The target was the LpdD-like chaperone-like domain-containing protein from Paenibacillus sp. CAA11.

Target sequence: MSRFEDLKLEVHQVGQDMLFLLTGGKSHIGAATTAYLTDGVVHVHTSSVPGHKEYTLTAELARKAASALGTTVTVIMGIHYDHLGMDDIEEIAWRTAELMNGYLMN

Starting nanobody, numbered sequentially along the chain: QVQLQESGGGLVQPGGSLRLSCIASGRGINIGAAGWFRQVPGKERTFVSGIILNIGELYYVNSVKGRFTISRDRAKNTVYLQMNSLKPEDTAVYYCAAWDLNTKKKYWGQGTQVTVSS

Computed backbone of the complex, before any changes:
Amino acid sequence: MSRFEDLKLEVHQVGQDMLFLLTGGKSHIGAATTAYLTDGVVHVHTSSVPGHKEYTLTAELARKAASALGTTVTVIMGIHYDHLGMDDIEEIAWRTAELMNGYLMN
Amino acid sequence: QVQLQESGGGLVQPGGSLRLSCIASGRGINIGAAGWFRQVPGKERTFVSGIILNIGELYYVNSVKGRFTISRDRAKNTVYLQMNSLKPEDTAVYYCAAWDLNTKKKYWGQGTQVTVSS
Repeated sequence: MSRFEDLKLEVHQVGQDMLFLLTGGKSHIGAATTAYLTDGVVHVHTSSVPGHKEYTLTAELARKAASALGTTVTVIMGIHYDHLGMDDIEEIAWRTAELMNGYLMN
Repeated sequence: QVQLQESGGGLVQPGGSLRLSCIASGRGINIGAAGWFRQVPGKERTFVSGIILNIGELYYVNSVKGRFTISRDRAKNTVYLQMNSLKPEDTAVYYCAAWDLNTKKKYWGQGTQVTVSS
């Protein structure tokens, strides 16, 4: 099967706010995004480790989660796989969106 | 339980087109995401295209962008892959996969053969 089947989402509550942890492969943190609402507008702040580009996904996922839940969220991505190509990055994007959407729609 | 059935494969010449269908059936179906994978003998299945059904987000690997289009028909519980400008390297067994929101599980079809040859 796909080498990305070990991607998983862990969800933790911080009061009424949420923390989402996406992990896969030789997990070590590459990025985190906090999203929050002010006057109905979602704002994001991203911290990333230099040289890690999968982190662009945390901003999109955090924005979606904050908008859907109406609360502050932080999305952390600890994903590391050797020898990623552009096709692999697209699969990871789809799989992580699938995991977040699955949580939010339930 | 969800069951997936692919159809639409076959033999075509380079430059030709095929439309694959993936029909989902079962009690209490609520598919949140679907995708197409392909497999060449002796190799692992590889991602081709995916969709997040409730928001309509589309994903394509670079080698098929501009040639393949993923779509859905919600009334028929069907996901499609329109494959245009087919190349010999697109030859594979194509599998659909779907994530069911109720069971939180991924399901696979049995595959349909696509052969692109002169």

Every structure and every effect on binding described here came from computation, not from an experiment.

When the binder's lysine 104 was changed to glutamine, recognition of the target was predicted to improve. This CDR3 residue only grazed target Asn106 before and after, so the contacts did not explain the gain. The variant became the baseline.

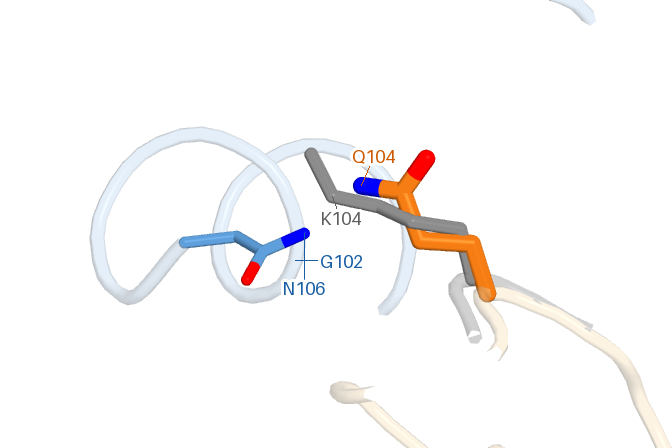
Lysine 104 to glutamine near target Gly102 and Asn106, with the old side chain gray, the new one orange and target residues blue. Here and below, any dashes link polar atoms that lie close in one sampled model; a bond that most other predictions lack is treated as absent in the text.

The isoleucine 52 to serine variant showed poorer predicted binding. In CDR2, isoleucine had rested against target Trp94, Ala97, Glu98 and Asn101, whereas serine made only a hydrogen bond to Asn101. That bond apparently could not replace the packing of a larger, nonpolar side chain, and Ile52 stayed.

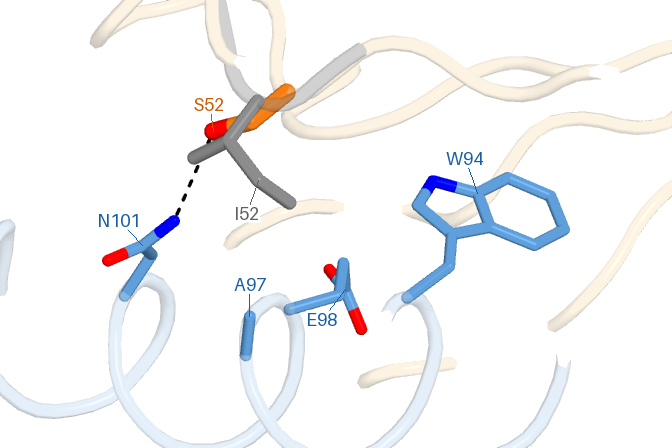
Isoleucine 52 to serine, with target Trp94, Ala97, Glu98 and Asn101.

The computed verdict on asparagine 102 to arginine was beneficial. Asparagine had made no lasting contact from CDR3, but the longer arginine reached target Asn106. Nearby, binder Leu101 gained packing on target Met105, and binder Gln104 formed a hydrogen bond to target Glu98 and touched target Leu99, although binder Trp99 lost its contact with Glu98. The gain may therefore have involved the wider loop. Arg102 joined the baseline.

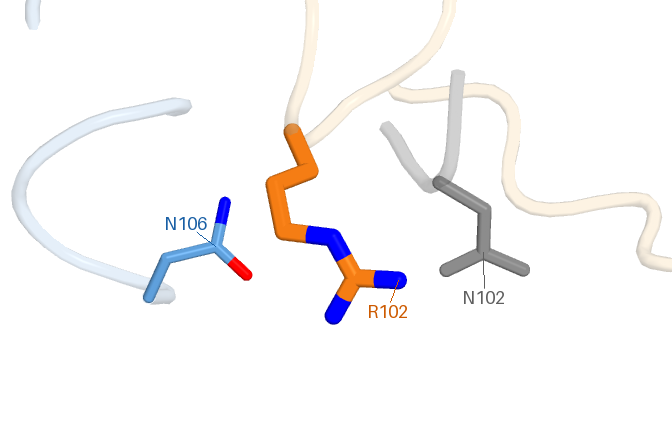
Asparagine 102 to arginine beside target Asn106, with the old binder laid onto the new pose.

For the variant combining alanine 33 to serine, glycine 50 to alanine, leucine 53 to tryptophan and lysine 106 to arginine, the interface was predicted to bind better. In CDR1, Ser33 formed hydrogen bonds to target Trp94 and Glu98, which alanine had merely rested against. In CDR2, the added methyl group of Ala50 met target Trp94, while position 53 made no stable contact with either side chain. In CDR3, Arg106 exchanged lysine's salt bridge to target Glu5 for one to Glu98 and lay against Trp94, despite the nearby positive charge of target Arg95. Three changes thus converged on one helical patch, though this variant alone could not apportion the credit. All four were carried forward.

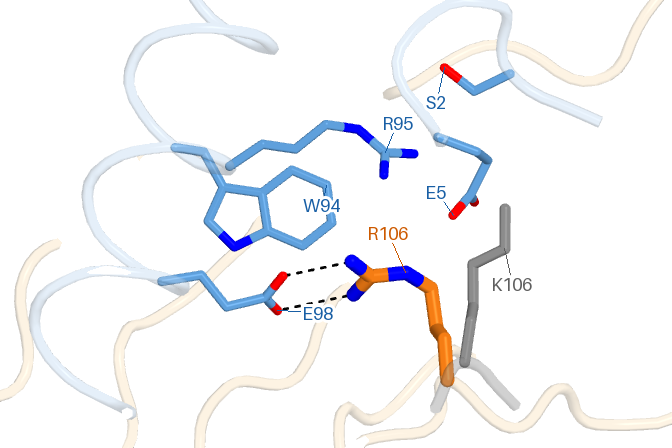
Lysine 106 to arginine, with target Glu5, Trp94, Arg95 and Glu98.

With serine 33 to valine, glutamate 57 to phenylalanine, tyrosine 59 to lysine and leucine 101 to isoleucine, the modelled interaction suffered badly. Valine could not make serine's hydrogen bonds, and Phe57 gave up a salt bridge to target Lys64 in return for broad packing. Lys59 paired with target Glu91 but lost tyrosine's contacts with Glu90 and Ala93, while Ile101 kept only target Met105. The binder also shifted, losing framework contacts at Phe37 and Phe47. No single change could be blamed, and none was kept.

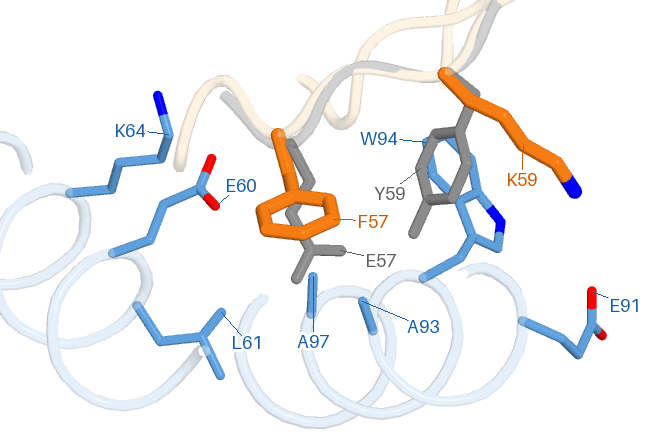
Glutamate 57 to phenylalanine and tyrosine 59 to lysine near target Lys64, Glu91, Ala93 and Trp94, with the old binder laid onto the new pose.

When asparagine 54 was changed to lysine, predicted recognition continued essentially unaltered. Both side chains leaned on target Met105 from CDR2, and the added charge found no partner. The baseline kept asparagine.

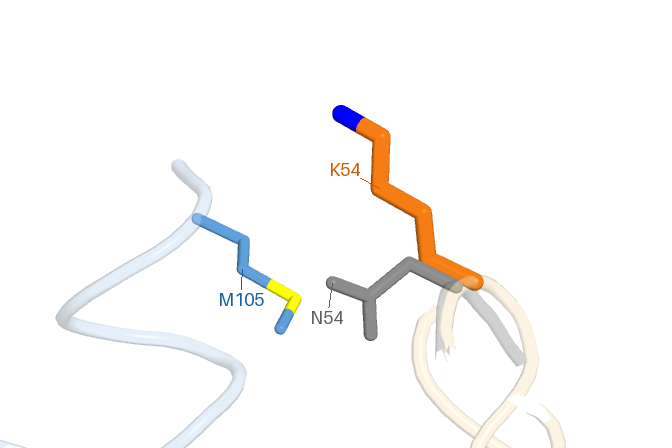
Asparagine 54 to lysine beside target Met105.

The variant with serine 33 to glutamate, isoleucine 55 to histidine, leucine 101 to phenylalanine and arginine 106 to leucine showed far poorer predicted binding. It could not be placed reliably on the target, so its contacts were unknown. Putting a negative charge beside target Glu98 while removing that residue's arginine partner was one plausible cause. The baseline stood.

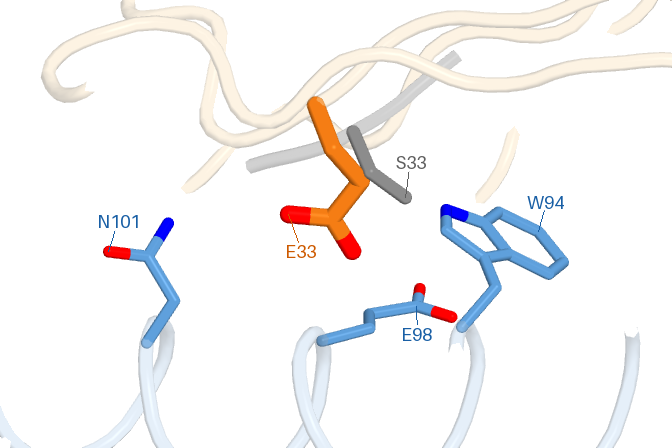
Serine 33 to glutamate, with target Trp94, Glu98 and Asn101.

For serine 33 to alanine alone, the computed verdict was strongly detrimental. Alanine still touched target Trp94 and Glu98, but both hydrogen bonds were gone. Neighbouring contacts rearranged too, with binder Phe37 and Arg106 losing their packing on Trp94. This reversal isolated the serine hydroxyl as an important part of the baseline, and Ser33 was retained.

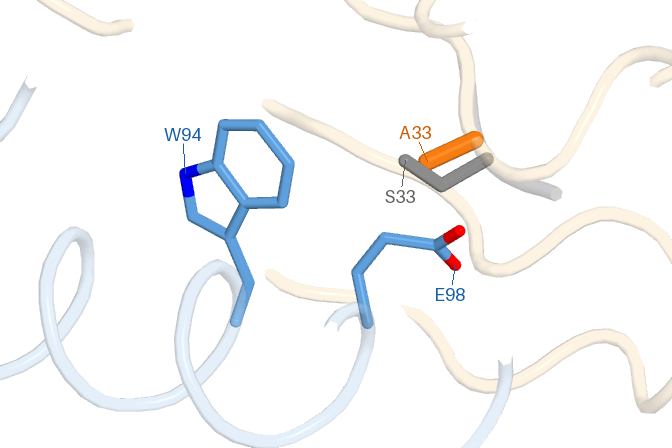
Serine 33 to alanine, with target Trp94 and Glu98.

For the variant carrying leucine 58 to proline, tyrosine 59 to tryptophan, leucine 101 to valine and arginine 106 to isoleucine, the interface was predicted to bind far worse. Trp59 still covered target Ala93 and Trp94, but binder Tyr60 and Asn62 lost their backbone hydrogen bonds to target Glu90 and Asp87, perhaps because proline distorted the strand. Val101 no longer reached target Gly102 or Met105, and Ile106 touched target Glu5 with no charge to offer Glu98. All four changes were dropped.

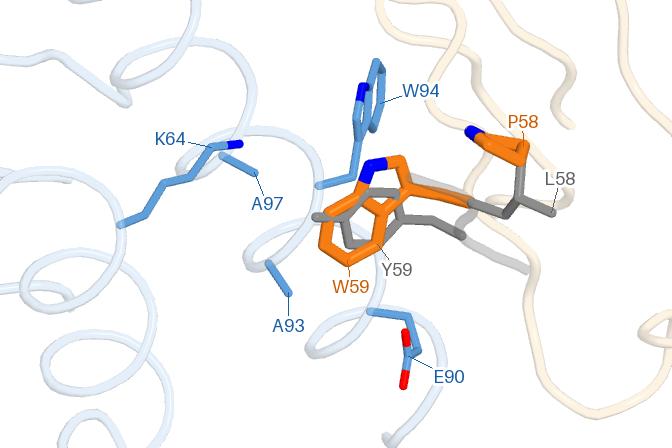
Tyrosine 59 to tryptophan and leucine 58 to proline, with target Glu90, Ala93, Trp94 and Ala97.

The modelled interaction between the target and the asparagine 54 to aspartate variant was largely unaffected. Aspartate rested on target Met105 just as asparagine and lysine had, suggesting that this position was indifferent to charge. The baseline did not change.

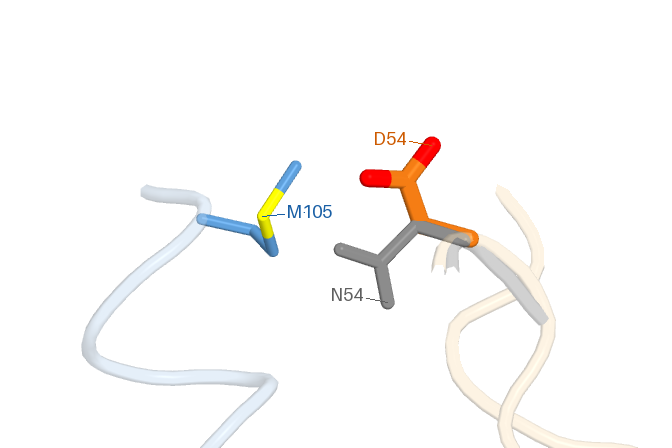
Asparagine 54 to aspartate beside target Met105.

When isoleucine 52 was changed to alanine, recognition was predicted to deteriorate sharply. Packing against target Ala97, Glu98 and Asn101 dwindled to a faint touch on Asn101. Together with the serine variant, this suggested that position 52 needed enough bulk to reach the helix, and isoleucine remained.

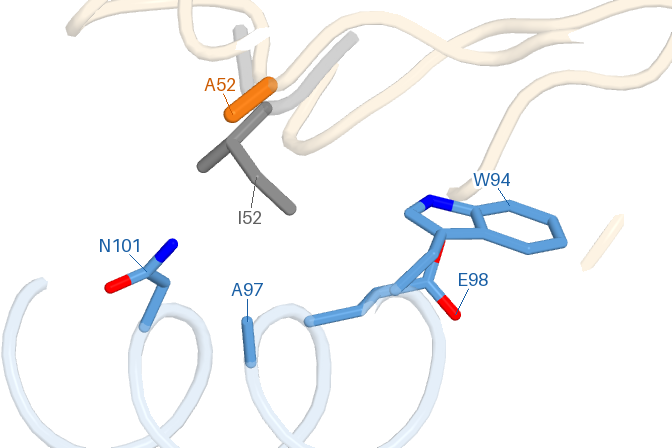
Isoleucine 52 to alanine, with target Trp94, Ala97, Glu98 and Asn101.

The serine 33 to lysine variant showed much poorer predicted binding and had no dependable placement on the target. Although lysine could in principle pair with target Glu98, its long side chain probably did not fit the space that serine occupied beside target Trp94. It was not adopted.

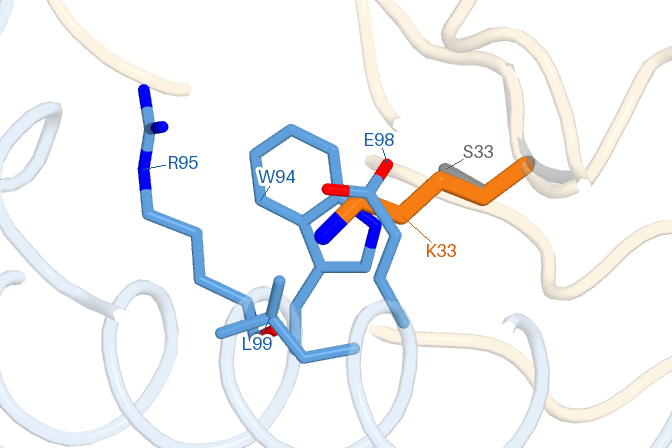
Serine 33 to lysine near target Trp94, Arg95, Glu98 and Leu99, with the variant laid onto the baseline's pose.

The computed verdict on arginine 106 to lysine was heavily detrimental. Lysine returned to target Glu5, giving up the Glu98 salt bridge and the Trp94 packing while staying close to the like charge of Arg95. Positive charge alone was evidently insufficient. Arginine's flat guanidinium group can both lie against a ring and pair with a carboxylate, which may explain its advantage. Arg106 stayed.

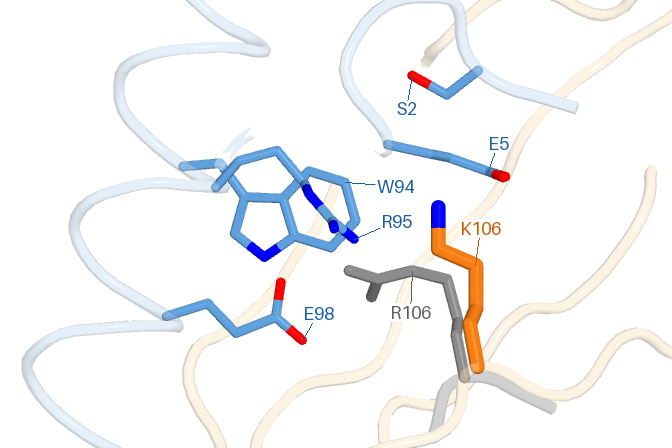
Arginine 106 to lysine, with target Glu5, Trp94, Arg95 and Glu98.

For the tyrosine 59 to phenylalanine variant, the interface was predicted to bind about the same. Phenylalanine preserved this CDR2 position's contacts with target Glu90, Ala93 and Trp94 and added Ala97, implying that the ring mattered more than the hydroxyl. The baseline kept tyrosine.

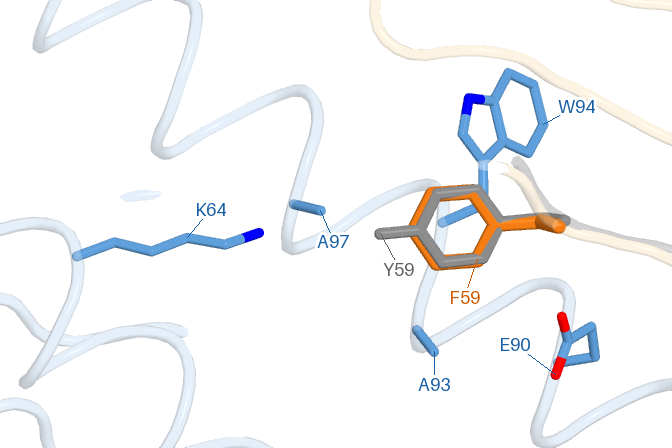
Tyrosine 59 to phenylalanine, with target Glu90, Ala93, Trp94 and Ala97.

With serine 33 to valine, alanine 50 to glycine, asparagine 54 to glutamine and isoleucine 55 to phenylalanine, the modelled interaction suffered greatly. No trustworthy arrangement of the complex emerged. The variant lacked both the Ser33 hydroxyl and the Ala50 methyl that had met target Trp94, a possible cause that could not be separated from the other changes. It was set aside.

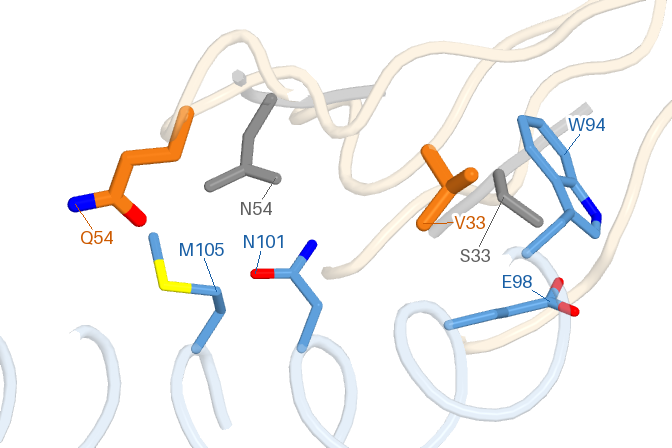
Serine 33 to valine and asparagine 54 to glutamine, with target Trp94, Glu98, Asn101 and Met105.

When alanine 50 to leucine, isoleucine 52 to valine, isoleucine 55 to phenylalanine and tyrosine 59 to aspartate were combined, predicted recognition deteriorated severely. The binder's position was again uncertain. Leucine may have crowded target Trp94, and aspartate would have replaced an aromatic ring with a negative charge near target Glu90. The baseline held.

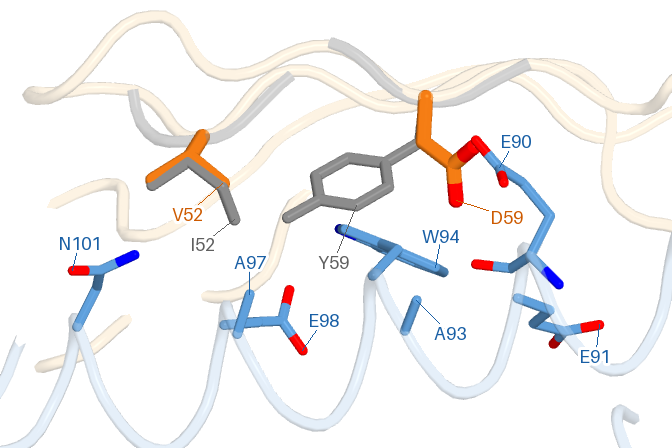
Isoleucine 52 to valine and tyrosine 59 to aspartate near target Glu90, Trp94, Ala97 and Asn101, with the variant laid onto the baseline's pose.

The variant with serine 33 to alanine, alanine 50 to glycine, tryptophan 99 to arginine and arginine 106 to leucine showed far weaker predicted binding. All four baseline residues had contacted target Trp94 or Glu98, and in their absence the binder shifted toward the target's C-terminal end. Arg99 hydrogen-bonded to the backbone of target Tyr103 and Leu104, and Leu106 met target Met105 and Asn106. These contacts apparently did not compensate, and the changes were discarded.

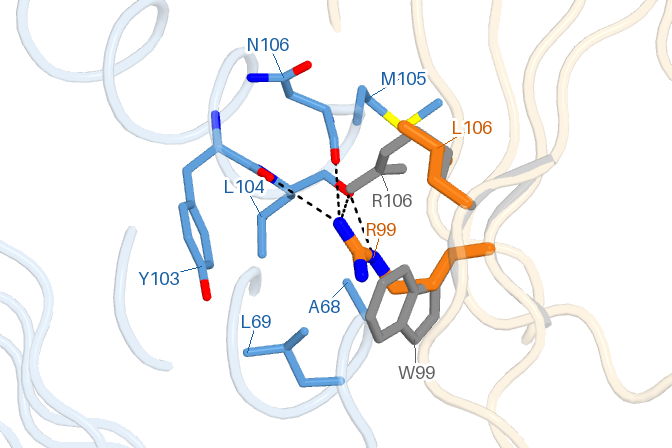
Tryptophan 99 to arginine and arginine 106 to leucine near target Tyr103, Leu104, Met105 and Asn106, with the old binder laid onto the new pose.

For serine 33 to glutamine, the computed verdict was strongly detrimental, and the complex could not be modelled with confidence. Glutamine can form hydrogen bonds, so its greater size was the likelier problem beside target Trp94 and Glu98. Serine remained.

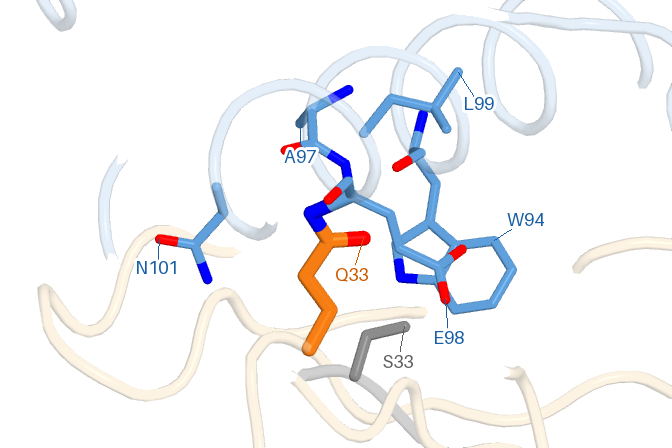
Serine 33 to glutamine, with target Trp94, Ala97, Glu98 and Asn101.

The best design overall therefore carried alanine 33 to serine, glycine 50 to alanine, leucine 53 to tryptophan, asparagine 102 to arginine, lysine 104 to glutamine and lysine 106 to arginine. It was predicted to bind far better than the starting nanobody, with a confidently modelled interface.

Final sequence: QVQLQESGGGLVQPGGSLRLSCIASGRGINIGSAGWFRQVPGKERTFVSAIIWNIGELYYVNSVKGRFTISRDRAKNTVYLQMNSLKPEDTAVYYCAAWDLRTQKRYWGQGTQVTVSS

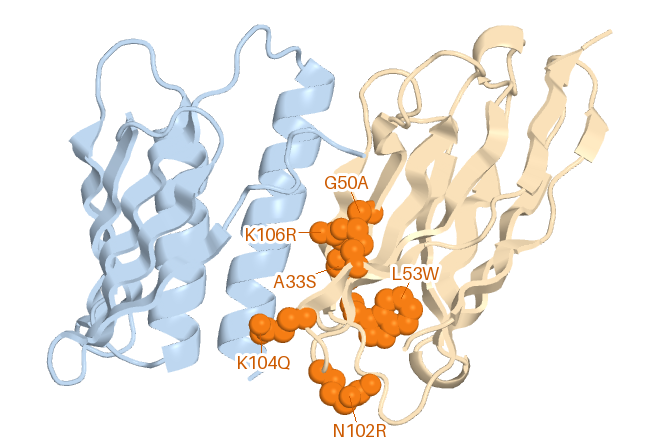
The final complex, with the target pale blue, the binder pale orange and the side chains that differ from the start as orange spheres.

The predictions favored a binder built around target Trp94 and Glu98. The clearest requirements were a small hydrogen-bonding serine at position 33, arginine rather than lysine at 106, and the nonpolar bulk of isoleucine at 52. Tyrosine and phenylalanine served about equally at 59, and position 54 tolerated either charge. In CDR3, Arg102 and Gln104 each helped, whereas the separate contributions of CDR2's Ala50 and Trp53 remained untested.

Around this core, the favored design kept binder Phe37, Phe47 and Ala50 against target Trp94, binder Trp99 against target Glu98, and binder Leu101 against target Gly102 and Met105. It also retained the salt bridge from binder Glu57 to target Lys64 and the backbone hydrogen bonds from binder Tyr60 and Asn62. The predictions disfavored enlarging residue 33 or removing its hydroxyl, shrinking residue 52, replacing Arg106, and trading the grip on target Trp94 and Glu98 for contacts elsewhere.